Target, a phage tail assembly protein from Desulfovibrionaceae: MAKNKRITTIELSEPITVGDKEVSQLTMRRCLVRDRIEAQRAAGPDATPGEVEVTLFGLLCDIPSEDLLDMPDGDYELLVEAYLFLKASPRQAPRQEGESQS

Starting binder, a 124-residue nanobody (VHH): QVQLVESGGGLVQAGDSLRVSCAGSGFTFSNYAMGWFRQAPGKEREFVASILNSAVTAYADSVRGRFTISRDNAESMMYLQMNSLKPEDTAVYYCAAHDKRRGGGLEIEDYQYWGQGTQVTVSS

The predicted pose of the binder on its target:
Amino acid sequence: MAKNKRITTIELSEPITVGDKEVSQLTMRRCLVRDRIEAQRAAGPDATPGEVEVTLFGLLCDIPSEDLLDMPDGDYELLVEAYLFLKASPRQAPRQEGESQS
Amino acid sequence: QVQLVESGGGLVQAGDSLRVSCAGSGFTFSNYAMGWFRQAPGKEREFVASILNSAVTAYADSVRGRFTISRDNAESMMYLQMNSLKPEDTAVYYCAAHDKRRGGGLEIEDYQYWGQGTQVTVSS
């Protein structure tokens, strides 16, 4: 991908365990439509919205989603905030003929 | 009325450190993502760093590891600590604010309010 990859850094209030390591900092990448589709598929047809969301964040942070389940709820809210922070503003309309109309 | 005022710019030598500040007024500071952008002569304004809150930040690759963004919501201040400055960091540095609820905050197009800028010049 030629465009600058957008990521954010999230400092956790408490470390989580990923594999054999303690992790106090996560990075999250911008969500693509394919990530949303994969999260739904991986979470399964009976997954709740919360389960799909945790699965998605695991994909975006490159962390097994089960390793996010033990984090404090306040730290999980940082992931939600980072996800929104990474979203581009919906500034592009299909046609941009000129936005200032006198 | 929303106002953003940068300060702390100046002339320094390569390798020096400098801290620029942005004071916000006319809005609830904690409801906004804040950002630093810069523009060198003859170049487009470019993203430097942004901060959603003290735990969630982003940096341009060219400054990551050298610059640190921070904010003090109680004082309605944002800061950029610039270490190991290089001549290529010479630019006017702009403070910008973006309503968190709109999402985004890493692109120049996301930002609604802008300061007038503070000049940073790094001599070799």

The target site combines a strand (Ile7 to Glu11), a largely hydrophobic helical face (Leu78 to Leu86) and loops bearing Arg6, Arg30 and Arg91. The binder's CDR2 loop pairs with the strand and rests against the helix, while CDR3 meets the end of the helix and the basic loops. Numbering runs sequentially along each chain and follows no antibody scheme. All structures and effects on binding are computed by a model, not measured.

## Variant 1: Leu52Ile

Binder Leu52, in CDR2, lies against Glu81 and Phe85 of the target helix. With isoleucine here, predicted affinity is lower, and the starting design stays.

Ile52 reaches the same two residues, but contacts change elsewhere. Binder Gly104 gains a backbone hydrogen bond to target Phe85, while the losses include binder Val56's packing with Phe85 and binder Glu107's salt bridge to target Arg30. Moving the side-chain branch nearer the backbone may alter how the binder sits on the helix.

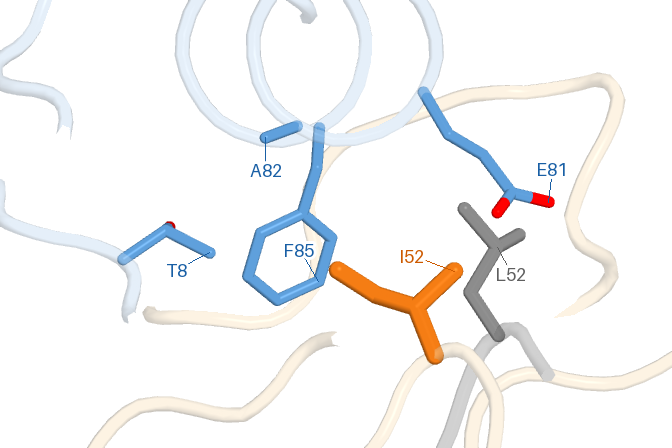
Leu52Ile beside target Glu81 and Phe85, with the old side chain in gray, the new one in orange and target residues in blue. Only one of the repeated predictions is pictured each time, with dashes for its possible hydrogen bonds; the text follows the consensus of the predictions, so the two can differ.

## Variant 2: Gly104Gln

Gly104, in the binder's CDR3, hydrogen-bonds backbone to backbone with target Leu84 and Lys87. Glutamine gives a far lower predicted affinity and is dropped.

The model finds no reliable placement for this variant, so new contacts cannot be read. Glycine may permit a close approach, or a backbone conformation, that glutamine cannot match.

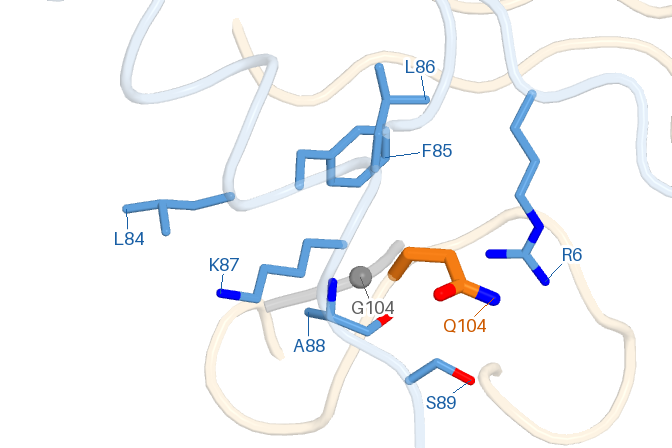
Gly104Gln with target Arg6 and the stretch from Leu84 to Ser89.

## Variant 3: Ala55Ser + Val56Ile + Gln112Glu

In CDR2, binder Ala55 pairs with the backbone of target Glu11 and touches Leu78, while binder Val56 sits among target Ile10, Leu78, Ala82 and Phe85. Gln112, in CDR3, has no consistent partner. Predicted affinity is higher, making this the best design so far.

Ser55 keeps alanine's contacts, and Glu112 also lacks a steady partner. Ile56 keeps valine's contacts and adds target Glu81. Its extra carbon plausibly fills the hydrophobic space between strand and helix better, although this variant cannot separate the three substitutions.

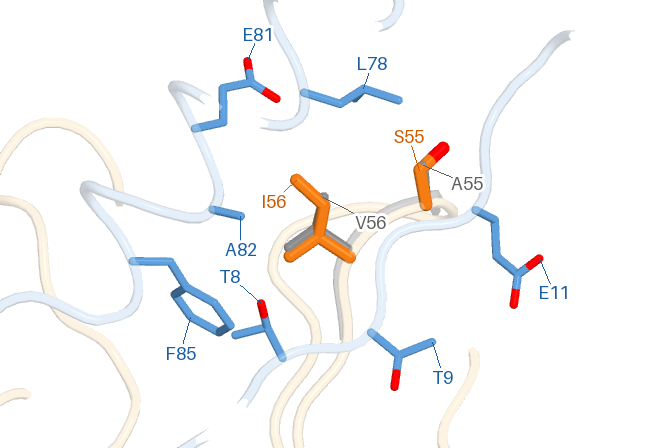
Val56Ile and Ala55Ser with target Thr9, Glu11, Leu78, Glu81, Ala82 and Phe85.

## Variant 4: Gly104Ala

In the best design so far, binder Gly104 bonds to the backbone of target Leu84. Alanine adds a methyl group. The result is far lower predicted affinity, and glycine stays.

No dependable bound structure emerges. Since a small side chain fares poorly just as glutamine does, the position probably needs glycine's flexibility or its lack of bulk.

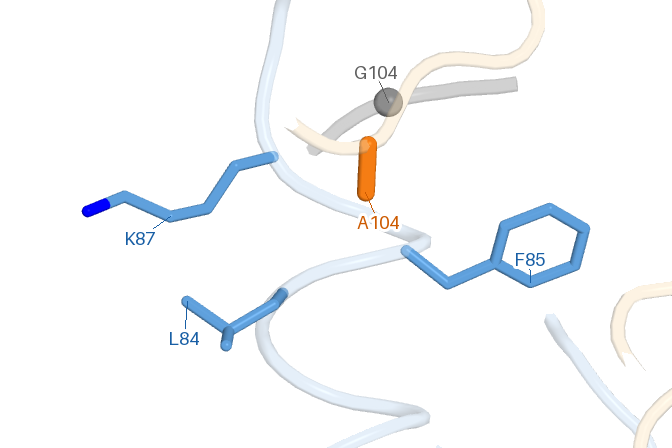
Gly104Ala, laid onto the earlier design's pose, with target Leu84, Phe85 and Lys87.

## Variant 5: Ser55Ile + Asp110Ser

Binder Ser55 pairs with target Glu11 and contacts Leu78, and Asp110 in CDR3 grazes target Ser89. Together the substitutions leave predicted affinity far lower, and neither is kept.

The binding geometry is uncertain. Isoleucine might crowd the strand pairing where alanine and serine both fit, or losing aspartate might matter near a basic target loop.

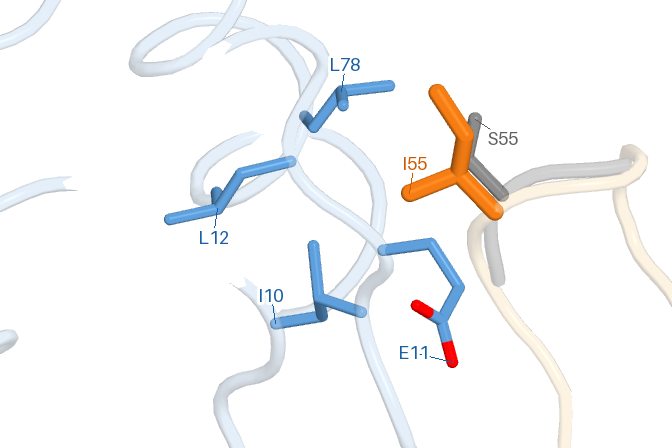
Ser55Ile, overlaid on the earlier design's pose, with target Ile10, Glu11, Leu12 and Leu78.

## Variant 6: Ala58Asn

Ala58, in the binder's CDR2, rests against Thr8 of the target strand. Predicted affinity is far lower with asparagine, which is discarded.

The model cannot place this binder with confidence. One reading is that a larger, polar side chain has too little room beside the paired backbones.

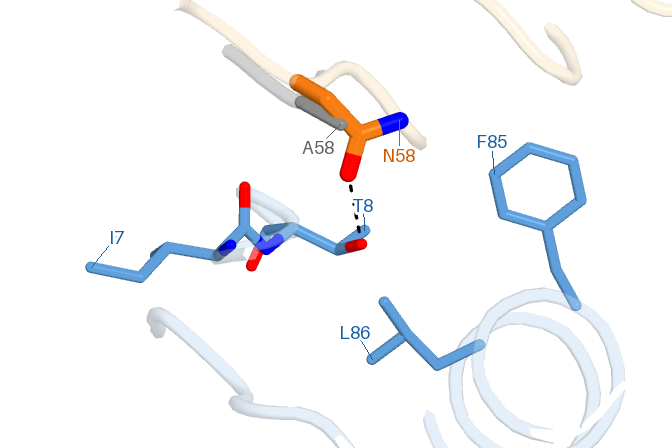
Ala58Asn with target Ile7, Thr8, Phe85 and Leu86.

## Variant 7: Thr57Ser + Gly105Asn

Binder Thr57 hydrogen-bonds to the backbone of target Thr9, and Gly105 in CDR3 lightly touches target Phe85. This pair has far lower predicted affinity, so the best design so far stands.

There is no trustworthy complex to inspect. Serine favors strand geometry less than threonine does, and asparagine could crowd CDR3 against the helix; either might be responsible.

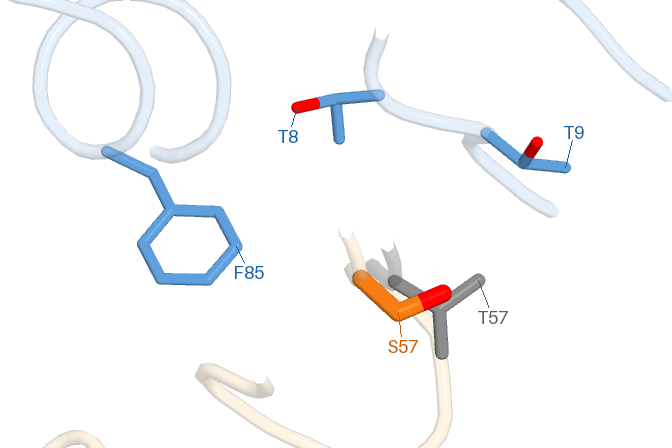
Thr57Ser with target Thr8, Thr9 and Phe85.

## Variant 8: Ala58Gly + Gly103Lys

Binder Ala58 contacts target Thr8, while Gly103 in CDR3 only brushes target Leu84. Predicted affinity comes out higher, and both substitutions are carried forward.

Lys103 now lies against target Leu84 and Lys87, probably through the hydrocarbon part of its side chain. Gly58 makes only a faint contact with target Ile7, and binder Leu106 picks up target Thr8. The gain could reflect added packing at 103, more room at 58, or both. A preference for little bulk at 58 would also fit the asparagine result.

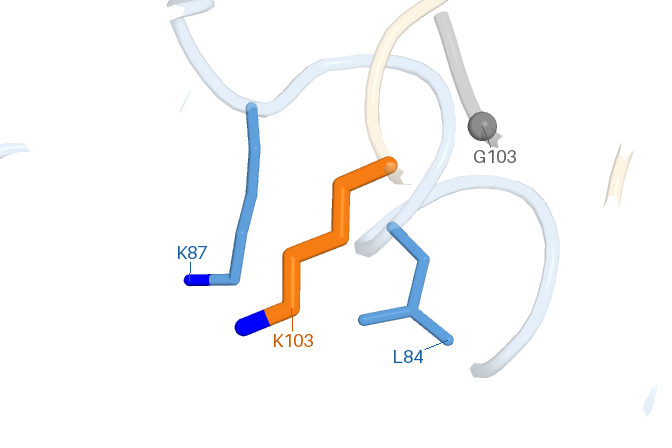
Gly103Lys with target Leu84 and Lys87.

## Variant 9: Ser50Phe + Leu106Trp + Tyr113Ser

Binder Leu106, in CDR3, nestles among target Arg6, Thr8, Phe85 and Leu86, with a backbone hydrogen bond to Arg6. Ser50 in CDR2 and Tyr113 in CDR3 just reach target Phe85 and Gln96, respectively. The combination is set aside because predicted affinity is far lower.

Phe50 meets target Phe85 and Trp106 retains leucine's packing partners, but the bond to Arg6 is gone and the binder shifts. Its Ile56 trades target Ile10 and Phe85 for Thr8. The large rings may be pushing CDR2 out of position.

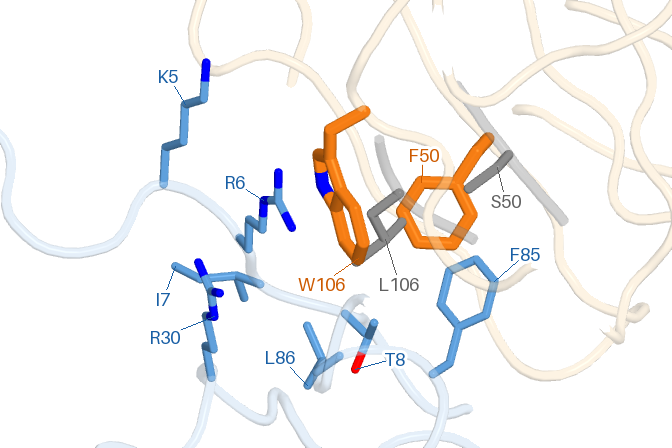
Leu106Trp and Ser50Phe with target Arg6, Thr8, Arg30, Phe85 and Leu86.

## Variant 10: Leu106Tyr + Tyr111Phe

Binder Leu106 spans target Arg6 and Thr8 on one side and Phe85 and Leu86 on the other. Tyr111, also in CDR3, makes no lasting target contact. Predicted affinity is far lower, and both original residues stay.

The modelled placement is too uncertain to give contacts. As with tryptophan, a ring at 106 may not fit, though an effect of Phe111 on the loop cannot be excluded.

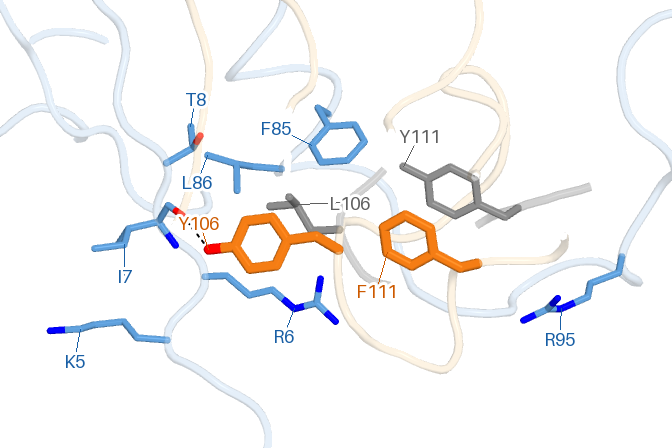
Leu106Tyr and Tyr111Phe with target Arg6, Thr8, Phe85, Leu86 and Arg95.

## Variant 11: Ser54Pro

Ser54 lies in the binder's CDR2 without a steady target partner. Proline leaves predicted affinity essentially unchanged and is not adopted.

Pro54 has no steady partner either. The loop apparently tolerates a more constrained backbone here without benefiting from it.

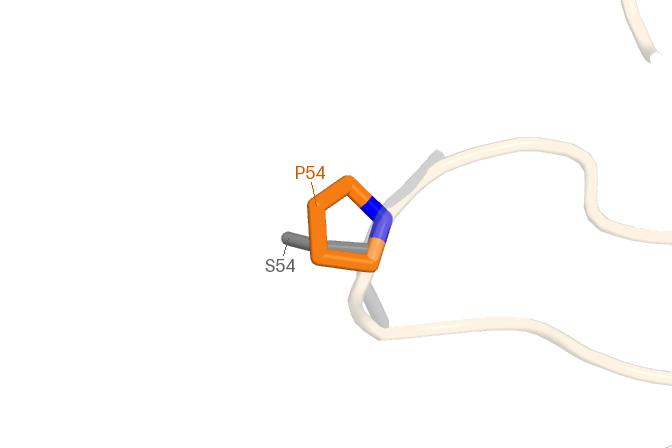
Ser54Pro, with no target residue near enough to draw.

## Variant 12: Glu112Gln

Binder Glu112, now in marginal contact with target Gln96, reverts to its starting identity. Predicted affinity is about the same, so Glu112 remains.

Gln112 forms no consistent contact. Charge here seems to matter little, which suggests that the gain in variant 3 comes from one or both of its CDR2 substitutions.

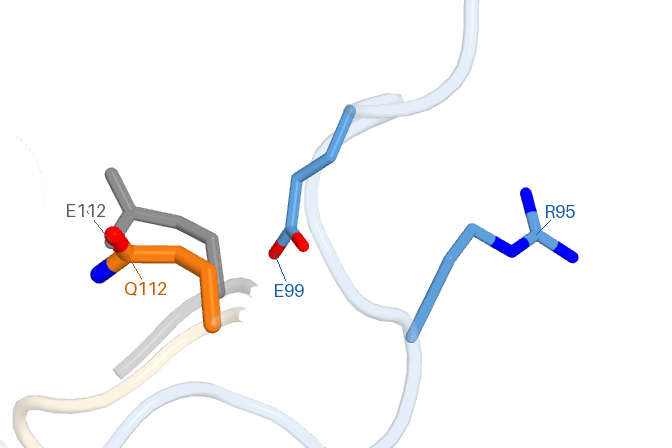
Glu112Gln with target Arg95 and Glu99.

## Variant 13: Leu52Phe + Asp110Asn + Glu112Leu

Binder Leu52 leans on target Glu81 and Phe85. In CDR3, Asp110 skims target Ser89 and Gln92, and Glu112 skims target Gln96. Far lower predicted affinity follows, and none of the three is kept.

Phe52 holds the same partners, while Asn110 and Leu112 make only glancing contacts. The binder moves: its Ala33 and Ser50 engage target Phe85, but its Ile56 leaves that ring and its Asn53 loses a hydrogen bond to target Glu81. Ile52 likewise separates position 56 from Phe85, so leucine's shape may help seat CDR2, although the CDR3 changes could also contribute.

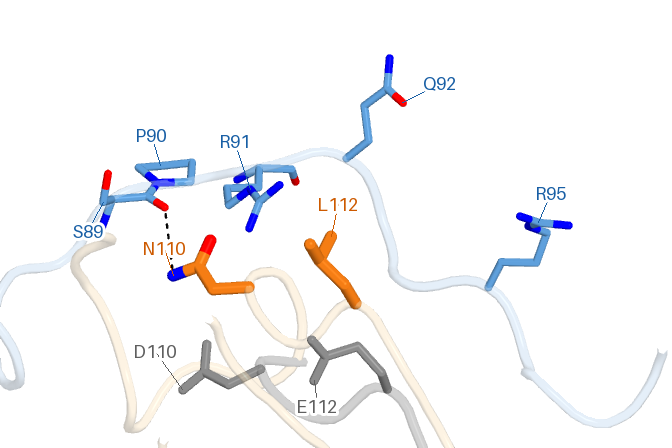
Asp110Asn and Glu112Leu with target Ser89, Pro90, Arg91, Gln92 and Arg95.

## Variant 14: Lys103Gly + Ile108Pro

Binder Lys103 contacts target Leu84 and Lys87, whereas Ile108, further along CDR3, has no regular target contact. Predicted affinity ends up far lower, leaving the best design so far in place.

Gly103 scarcely reaches target Leu84, Pro108 gains no partner, and binder Glu107 loses its packing against target Arg6. This fits a useful role for Lys103, but proline may independently distort the loop.

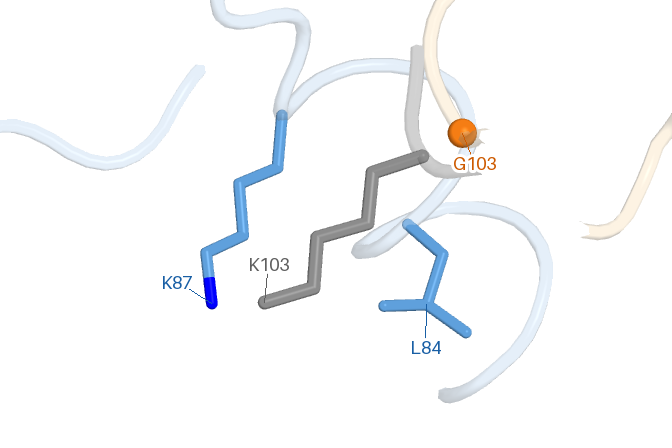
Lys103Gly with target Leu84 and Lys87.

## Variant 15: Ala33Ile + Arg102Tyr

Ala33, in the binder's CDR1, is at the edge of contact with target Phe85, and Arg102 in CDR3 hydrogen-bonds to target Gln92. The variant has lower predicted affinity and is not retained.

Binder Ile33 and Ser50 now press against target Phe85. Tyr102 lies along target Arg91, Gln92 and Pro94 and makes a backbone hydrogen bond to Arg95. Packing is lost between binder Leu106 and target Thr8, and between binder Glu107 and target Arg6. This mix of gains and losses gives no clear explanation.

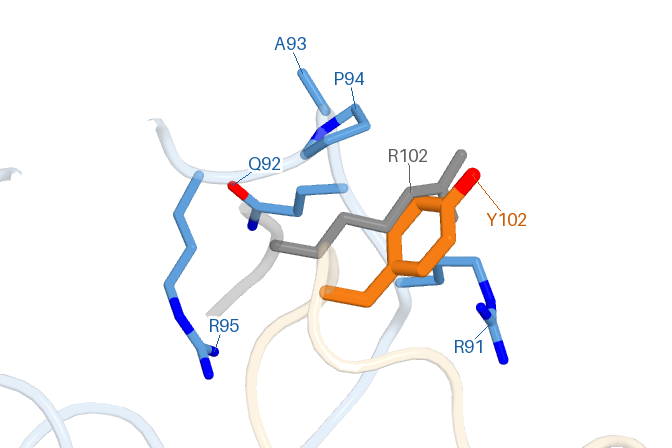
Arg102Tyr with target residues Arg91 to Arg95.

## Variant 16: His98Lys

His98, near the start of the binder's CDR3, makes slight contact with target Gln92. With lysine, predicted affinity is higher, and this becomes the best design so far.

Lys98 has no steady target partner. Binder Ser50 gains packing against target Phe85, while binder Leu106 and Glu107 lose the same packing as in variant 15, so those losses need not be harmful. The contacts do not explain the gain; an indirect effect on CDR3 shape is possible.

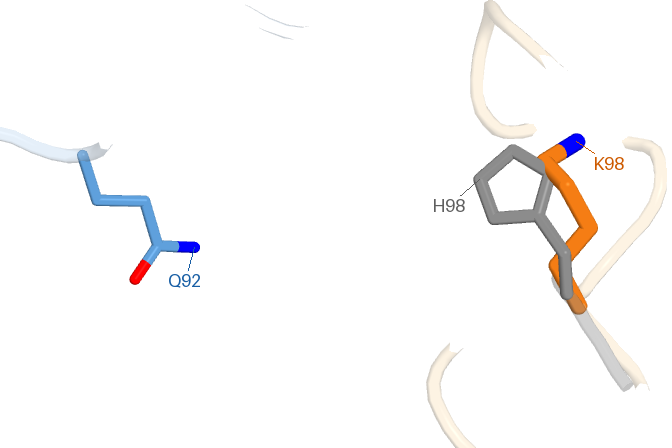
His98Lys with target Gln92.

## Variant 17: Gly104Ser + Gly105Leu + Leu106Phe

Binder Gly104 and Gly105 bond to the backbones of target Leu84 and Phe85, respectively, and binder Leu106 contacts target Arg6, Phe85 and Leu86. Enlarging all three gives far lower predicted affinity, and the variant is dropped.

The model settles on no convincing complex. Given variants 2 and 4, replacing Gly104 may be enough to account for this, and bulk at 105 and 106 could add to it.

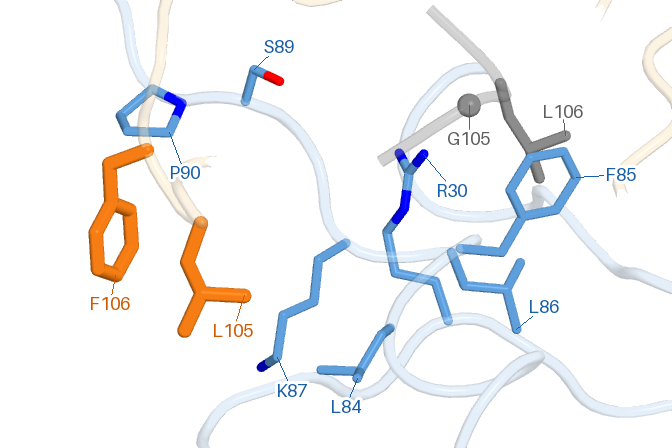
Leu106Phe and Gly105Leu, laid onto the earlier design's pose, with target Arg30 and Leu84 to Lys87.

## Final design

The best design overall is variant 16: QVQLVESGGGLVQAGDSLRVSCAGSGFTFSNYAMGWFRQAPGKEREFVASILNSSITGYADSVRGRFTISRDNAESMMYLQMNSLKPEDTAVYYCAAKDKRRKGGLEIEDYEYWGQGTQVTVSS

It carries Ala55Ser + Val56Ile + Ala58Gly + His98Lys + Gly103Lys + Gln112Glu. Its predicted affinity is far higher than the starting design's, and its interface is modelled with confidence.

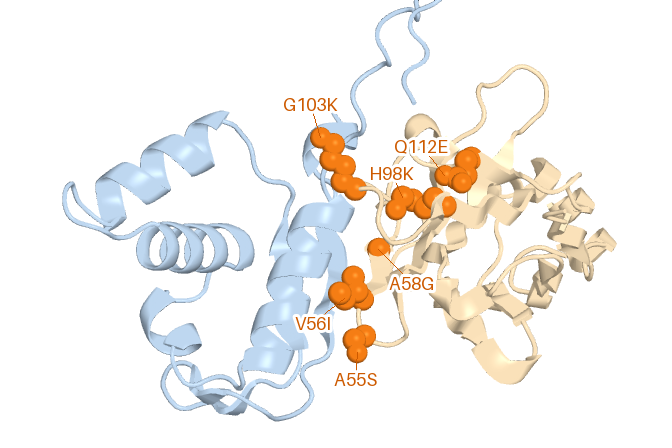
The final complex, with the target in pale blue, the binder in pale orange and side chains that differ from the start as orange spheres.

## What the predictions favor

The predictions favor a binder that surrounds target Phe85 with modest side chains and hydrogen-bonds to the target backbone on both sides. In CDR2, Ser55 and Thr57 pair with target Glu11 and Thr9, and aliphatic Ile56 fills the space between strand and helix. Leucine is preferred to isoleucine at 52, Asn53 supplies a hydrogen bond to target Glu81, and the better designs keep 55 and 58 small.

In CDR3, Gly104 is the clearest requirement. It and Gly105 bond to the end of the target helix, while Leu106 packs against target Arg6, Phe85 and Leu86. Acidic residues complement the nearby loops: binder Glu107 pairs with target Arg6 and Arg30, binder Glu109 with target Arg91, and binder Asp110 hydrogen-bonds to target Ser89. Lysine is favored at 98, for unclear reasons, and at 103 in combination with Gly58. Positions 54 and 112 tolerate the single substitutions tried.

The predictions argue against a side chain at binder position 104 and against asparagine at 58. Aromatic rings at 50, 52 or 106 and bulk at 55 or 105 also look unfavorable, though that evidence comes only from combined substitutions.